# Side-chain preferences of a minibinder against the exodeoxyribonuclease 7 small subunit

The target is the small subunit of exodeoxyribonuclease 7 from Bacteroidota, or possibly one domain of it. Its binding site is an extended helical surface on which aliphatic and aromatic side chains lie among polar and charged ones.

Target sequence: MDKQLSYTSAFEELQTIVEEIEDGEITVDELSNKVKRAALLIKICKSKLTETEADVNKILEDLDNENLKEDE

The starting design is an 86-residue minibinder that meets this surface mainly through its second helix.

Starting sequence: SVRERLLRRAEEFVKEVEREAEEEDESGRFALYLEIQQFLVYFMFLRLTAKAMGMSDEEYERRFDELVEEYRKRVEKQLEKLRRRR

Folding the sequences together gives this model.
């Protein structure tokens, strides 16, 4: 149900929340809820980037092995 | 303000890495874009905590400097790996 949040959507929402907090146009009650939401979005973004980073590093490692064979 | 200066510095760092990424193939560009995105997420976290905790301008800039330096080193390592492939 709520697993459909993409990295792009999570990052954009996070950016909006941070800007709202920086502008100071929120109540104390809104601040608590916004900080909780932002923390969740940060966790989502970090998780997606960590998974992708591992995949990219594996791809680059495989390409290095391919290049070494061809350099003969 | 410190906030405005650090936002500009973050933008400049991102553009620097983007220029490096344009010289790479698809996988190299993607690796560098991932470094950019991780940097931006951590910068968002710093911005959030700086405001929520009433961080002094000095502490905010110090933490920003540390964050940028960490990611500059990560980008340099990525570029070294990519250069060896060429």

All structures and effects on binding described here are computed, and only experiment could confirm them. Each round mutates the best design so far, called the reference, and is compared with it.

## Round 1: Positions 30 and 44

Two mutations on binder helix 2 change phenylalanine 30 to asparagine and methionine 44 to leucine. Phe30 rests on target Thr52 and Val56, and Met44 on target Phe11, Leu14, Gln15 and Val18. In predicted affinity the variant is probably indistinguishable from the reference, and it is not adopted. Leu44 keeps the methionine's partners, whereas Asn30 makes no stable contact. The aromatic ring may be dispensable, although the two mutations could offset each other.

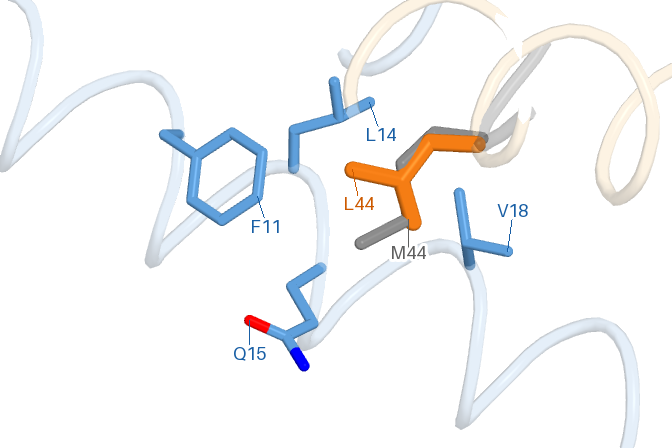
Methionine 44 to leucine, with the old side chain in gray, the new in orange, and target Phe11, Leu14, Gln15 and Val18 in blue. These views use one predicted model apiece and draw its polar contacts as dashes; the discussion ignores those that don't recur across predictions.

## Round 2: Positions 37 and 38

This round changes glutamine 37 to leucine and glutamine 38 to histidine, midway along helix 2. Both glutamines touch target Leu49; Gln37 also packs against and hydrogen-bonds to target Tyr7, while Gln38 hydrogen-bonds to target Glu53. When both mutations are introduced, predicted affinity falls, and the reference stands. The variant cannot be placed reliably on the target, so the loss of these hydrogen bonds is only a possible cause.

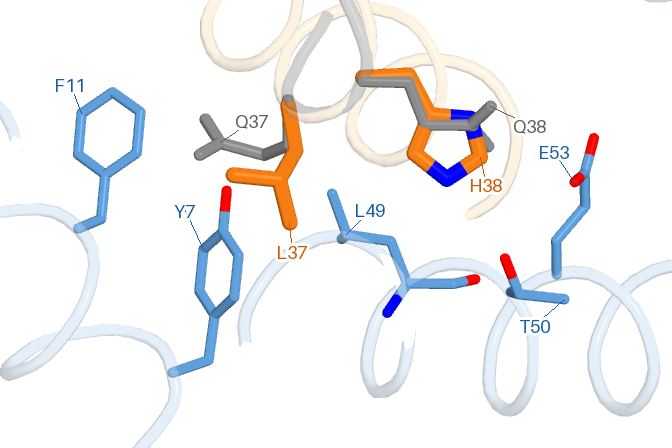
Glutamine 37 to leucine and glutamine 38 to histidine, overlaid on the reference pose near target Tyr7, Leu49 and Glu53.

## Round 3: Position 34

Mutating leucine 34 to valine shortens a helix 2 side chain that lies against target Thr52 and Glu53. The mutation leaves computed affinity essentially as it is and is not retained. Val34 touches only Glu53, which suggests that this position's contact with Thr52 contributes little.

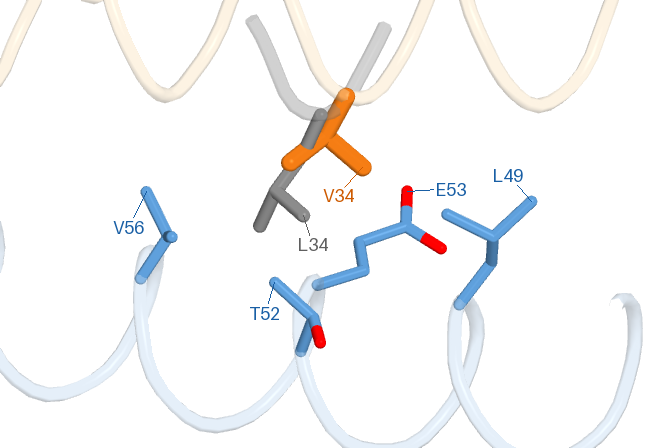
Leucine 34 to valine, beside target Leu49, Thr52, Glu53 and Val56.

## Round 4: Position 37

Changing glutamine 37 to phenylalanine replaces the side chain that contacts target Leu49 and hydrogen-bonds to target Tyr7. With phenylalanine in place, the binder is predicted to underperform the reference, and glutamine stays. No dependable binding geometry emerges. The ring is bulkier than the amide and cannot reproduce its hydrogen bond, and either difference could be responsible.

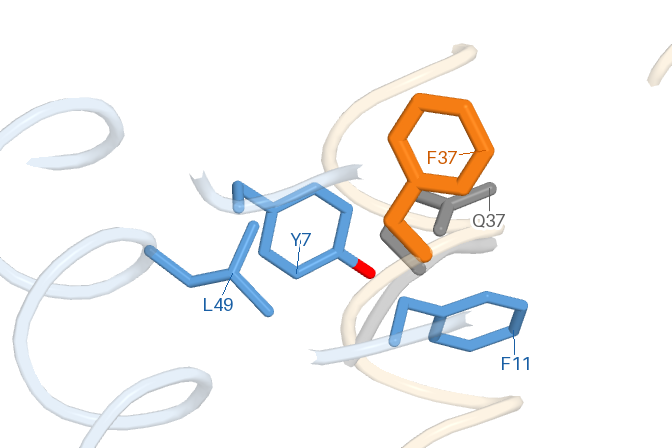
Glutamine 37 to phenylalanine, with target Tyr7, Phe11 and Leu49.

## Round 5: Position 51

Late in helix 2, the mutation is lysine 51 to leucine. The lysine lies across target Ile21 and Glu22 and donates a hydrogen bond to the backbone of the latter. If leucine is substituted, binding is expected to stay about level, so the reference is unchanged. Leu51 touches both residues without the hydrogen bond, implying that nonpolar contact serves about equally well here.

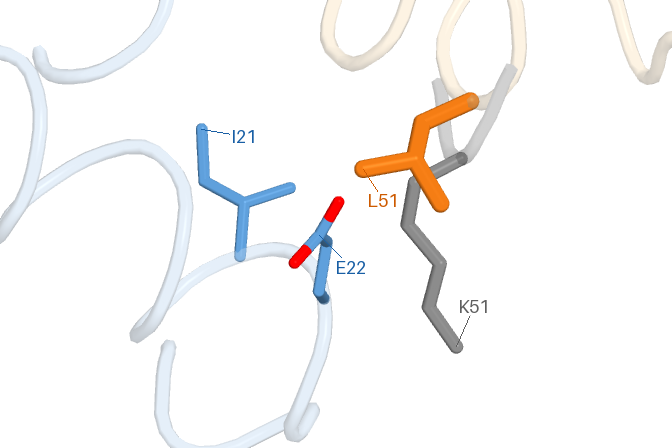
Lysine 51 to leucine, next to target Ile21 and Glu22.

## Round 6: Position 40

Mutating leucine 40 to isoleucine moves the branch point of a helix 2 side chain that touches target Phe11. Modelled binding is much like that of the reference, and leucine is kept. Ile40 still meets Phe11, which appears to accept either isomer. Elsewhere, binder Arg3 loses its salt bridge to target Glu22 without evident net cost.

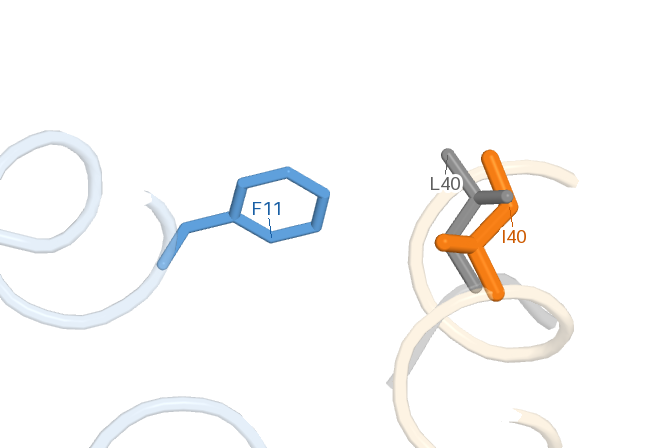
Leucine 40 to isoleucine, beside target Phe11.

## Round 7: Position 27

Early in helix 2, this round changes serine 27 to leucine. The serine only grazes target Leu60. When leucine is introduced, predicted affinity rises sharply, and the variant becomes the reference. Leu27 packs against Leu60, as does Arg85 from binder helix 3. The gain probably comes from covering a hydrophobic patch that the small, polar serine leaves exposed.

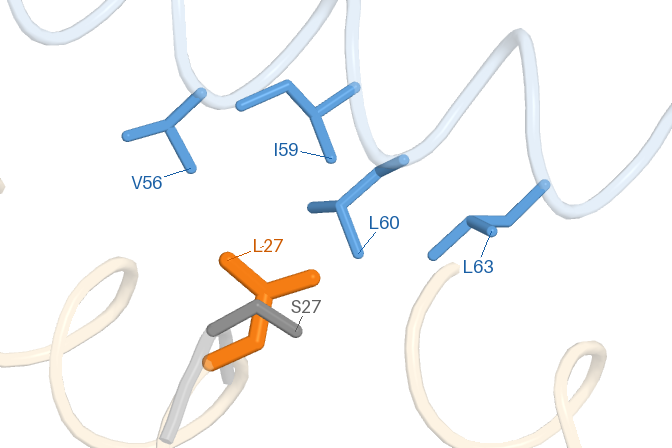
Serine 27 to leucine, with target Val56, Ile59, Leu60 and Leu63.

## Round 8: Position 45

Changing phenylalanine 45 to alanine removes a helix 2 ring that rests on target Ile42. The mutation improves computed affinity and is carried forward with Leu27. Ala45 still reaches Ile42 with only a methyl group. The helices may therefore approach too closely here to accommodate a ring comfortably, although the contacts alone do not establish this.

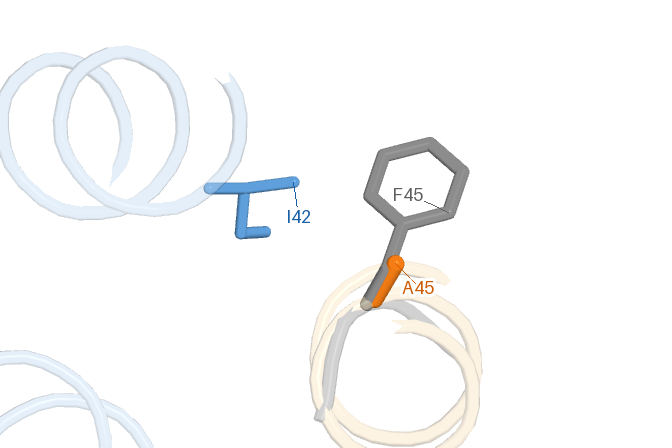
Phenylalanine 45 to alanine, opposite target Ile42.

## Round 9: Positions 3 and 38

This round combines arginine 3 to tyrosine, on helix 1, with glutamine 38 to asparagine. Arg3 contacts target Glu22 and forms a salt bridge with it, while Gln38 in this reference simply touches target Leu49. With both mutations in place, the binder is predicted to fall far short of the reference, and neither is kept. Tyr3 has no lasting contact, whereas Asn38 retains Leu49 and hydrogen-bonds to target Glu53. Losing the charge pair may contribute, but it also disappears harmlessly in round 6, and neither mutation is tested alone.

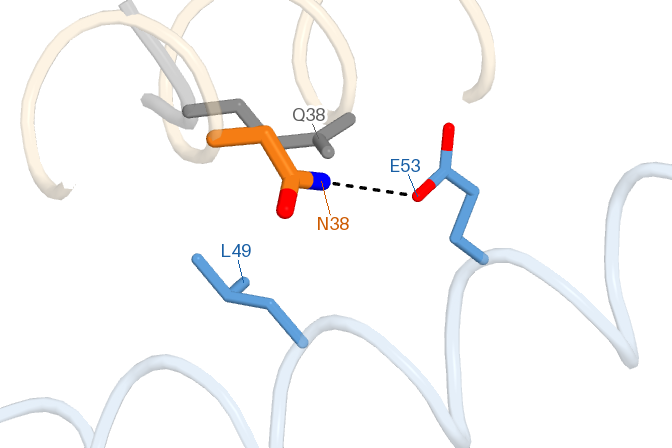
Glutamine 38 to asparagine, with target Leu49 and Glu53.

## Round 10: Positions 37 and 44

The mutations are glutamine 37 to tyrosine and methionine 44 to glycine. Gln37 engages target Tyr7 and Leu49, and Met44 covers target Phe11, Leu14, Gln15 and Val18. If both are applied, binding is expected to drop steeply, so the reference remains. The bound arrangement is too uncertain to assign contacts. Glycine removes a hydrophobic side chain and tends to destabilize helices, which may compound the replacement of the amide at position 37.

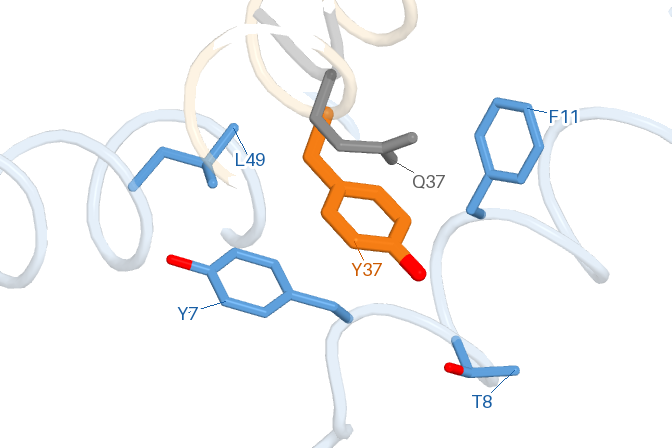
Glutamine 37 to tyrosine, near target Tyr7, Thr8, Phe11 and Leu49.

## Round 11: Position 27

Mutating leucine 27 to lysine puts a charge on the side chain that packs against target Leu60. The predicted complex is looser than the reference, and leucine stays. Lys27 still touches Leu60, but a salt bridge between Arg74 of binder helix 3 and target Glu53 is lost. A flexible, charged chain probably covers the nonpolar patch less effectively than leucine does.

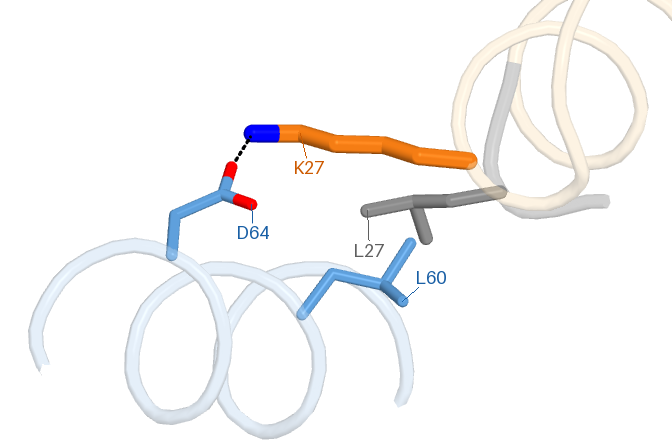
Leucine 27 to lysine near target Leu60 and Asp64, with the earlier binder superposed on the new pose.

## Round 12: Positions 42 and 48

Two helix 2 mutations change tyrosine 42 to tryptophan and leucine 48 to isoleucine. Tyr42 lies against target Lys46, and Leu48 against target Ala38. When the pair is introduced, predicted affinity rises, and both enter the reference.

Trp42 stays on Lys46, while Ile48 contacts target Val18 and Ile21 instead of Ala38. On binder helix 3, Gln78 gains a hydrogen bond to target Asn57 and Leu82 meets target Leu60, although binder Ala45 no longer touches target Ile42. These distant changes suggest that the binder settles differently and engages its third helix more fully, an effect that cannot be assigned to either mutation alone.

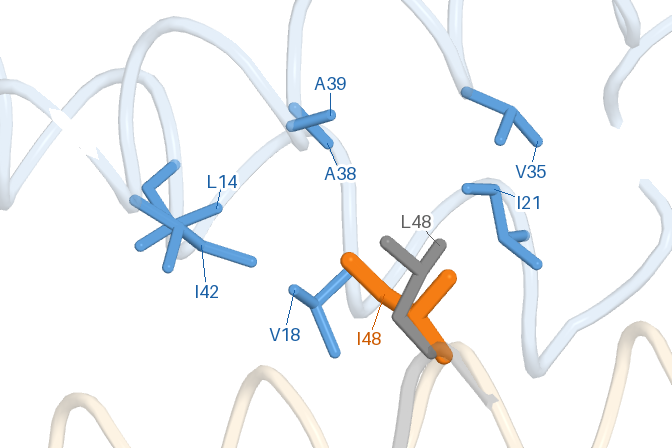
Leucine 48 to isoleucine, among target residues including Val18, Ile21, Ala38 and Ile42.

## Round 13: Positions 27 and 38

This round pairs leucine 27 to methionine with glutamine 38 to asparagine. Leu27 covers target Leu60, and Gln38 touches target Leu49 and hydrogen-bonds to target Glu53. The combination weakens computed affinity and is set aside. Asn38 preserves both interactions, but Met27 shifts to target Val56 and Ile59, and binder Gln78 and Leu82 lose their new contacts. Reduced coverage of Leu60 is a plausible cause, though the shorter amide may also contribute.

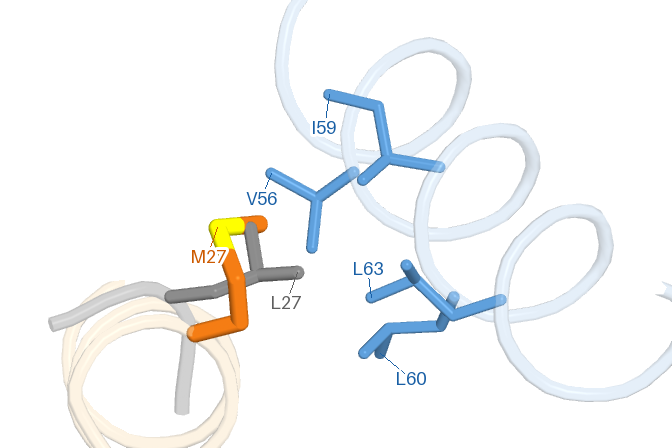
Leucine 27 to methionine, with target Val56, Ile59, Leu60 and Leu63.

## Round 14: Position 38

Changing glutamine 38 to alanine truncates the side chain that spans target Leu49 and Glu53. With alanine in place, the binder is predicted to bind less well than the reference, which is retained. Ala38 scarcely reaches Leu49 and cannot hydrogen-bond to Glu53, so the glutamine's length, its amide or both appear to matter.

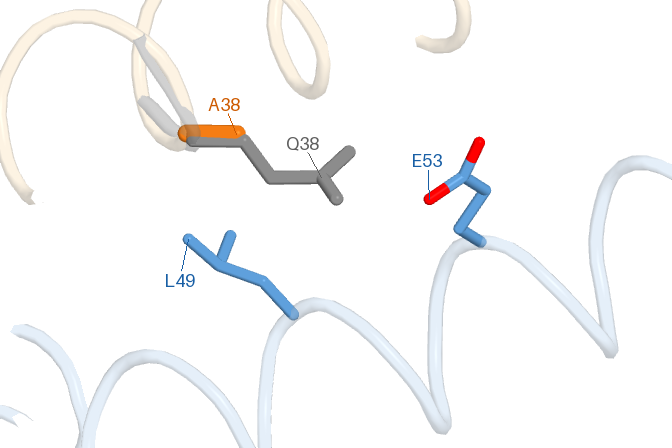
Glutamine 38 to alanine, beside target Leu49 and Glu53.

## Round 15: Positions 34 and 41

The mutations on helix 2 are leucine 34 to glycine and valine 41 to methionine. Leu34 now contacts target Thr52, Glu53 and Val56, and Val41 sits among target Phe11, Cys45 and Lys46. If both are applied, binding is expected to decline greatly, and neither is adopted. Gly34 makes no persistent contact, and Met41 keeps Lys46 but exchanges Phe11 and Cys45 for target Leu49. Binder Lys51 loses its hydrogen bond, while binder Arg85 gains contact with target Leu63. A gap at position 34, a more flexible helix and crowding at position 41 could each play a part.

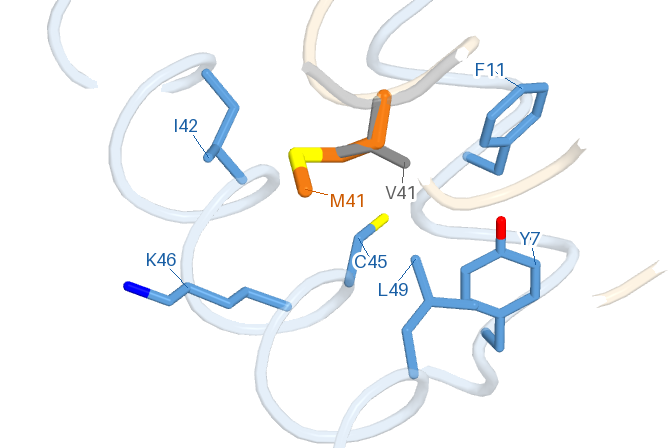
Valine 41 to methionine, among target residues including Phe11, Cys45, Lys46 and Leu49.

## Round 16: Positions 37 and 81

Here glutamine 37 to tyrosine accompanies lysine 81 to leucine, on helix 3. Gln37 contacts target Tyr7 and Leu49, whereas Lys81 only brushes target Asn57. The modelled complex is far looser than the reference, which stands. Tyr37 touches the same partners but lacks the hydrogen bond to Tyr7, and Leu81 has no consistent target contact. The parallel with round 4 points toward position 37, without excluding an effect of Leu81.

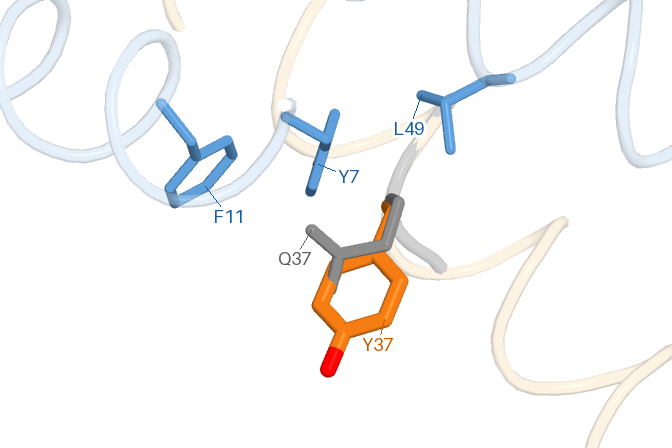
Glutamine 37 to tyrosine, with target Tyr7, Phe11 and Leu49.

## Round 17: Position 31

Mutating alanine 31 to isoleucine enlarges a helix 2 residue in marginal contact with target Val56 and Leu60. When isoleucine is introduced, predicted affinity falls, and alanine is kept. Ile31 packs against both residues, but binder Gln78 loses its bond to target Asn57 and binder Leu82 leaves Leu60. The added bulk may hold helix 3 away from the target.

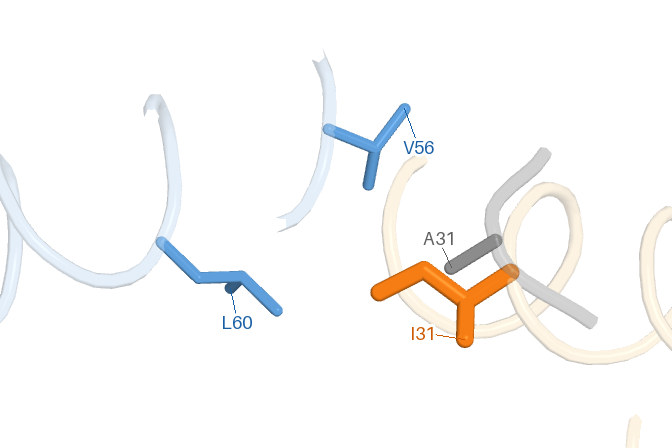
Alanine 31 to isoleucine, facing target Val56 and Leu60.

## The resulting design and the target's preferences

The best design is the reference established in round 12. It carries serine 27 to leucine, tyrosine 42 to tryptophan, phenylalanine 45 to alanine and leucine 48 to isoleucine. Its interface is modelled with confidence, and its predicted binding is far better than that of the starting design.

Final sequence: SVRERLLRRAEEFVKEVEREAEEEDELGRFALYLEIQQFLVWFMALRITAKAMGMSDEEYERRFDELVEEYRKRVEKQLEKLRRRR

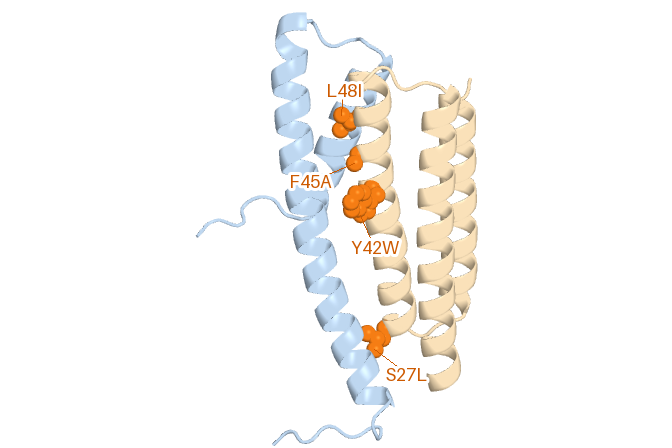
The final complex, with the target in pale blue, the binder in pale orange and side chains that differ from the start as orange spheres.

The predictions favor a largely hydrophobic binder helix with two glutamines at its centre: Gln37 bonded to target Tyr7, and Gln38 spanning target Leu49 and Glu53. At one end, they favor leucine at position 27 to cover target Leu60, supported by Gln78 and Leu82 of binder helix 3. Toward the other, they favor alanine over phenylalanine at position 45 and, as a pair, Trp42 against target Lys46 and Ile48 against target Val18 and Ile21. Binder Leu34, Val41 and Met44 supply further nonpolar packing, and positions 34, 40 and 51 each tolerate an aliphatic alternative.

The same predictions argue against aromatic residues at position 37, truncation at 38, serine or lysine at 27, and added bulk at 31. Glycine at 34 or 44, methionine at 27 or 41, asparagine at 38 and tyrosine at 3 also warrant caution, although each is tested only alongside another mutation.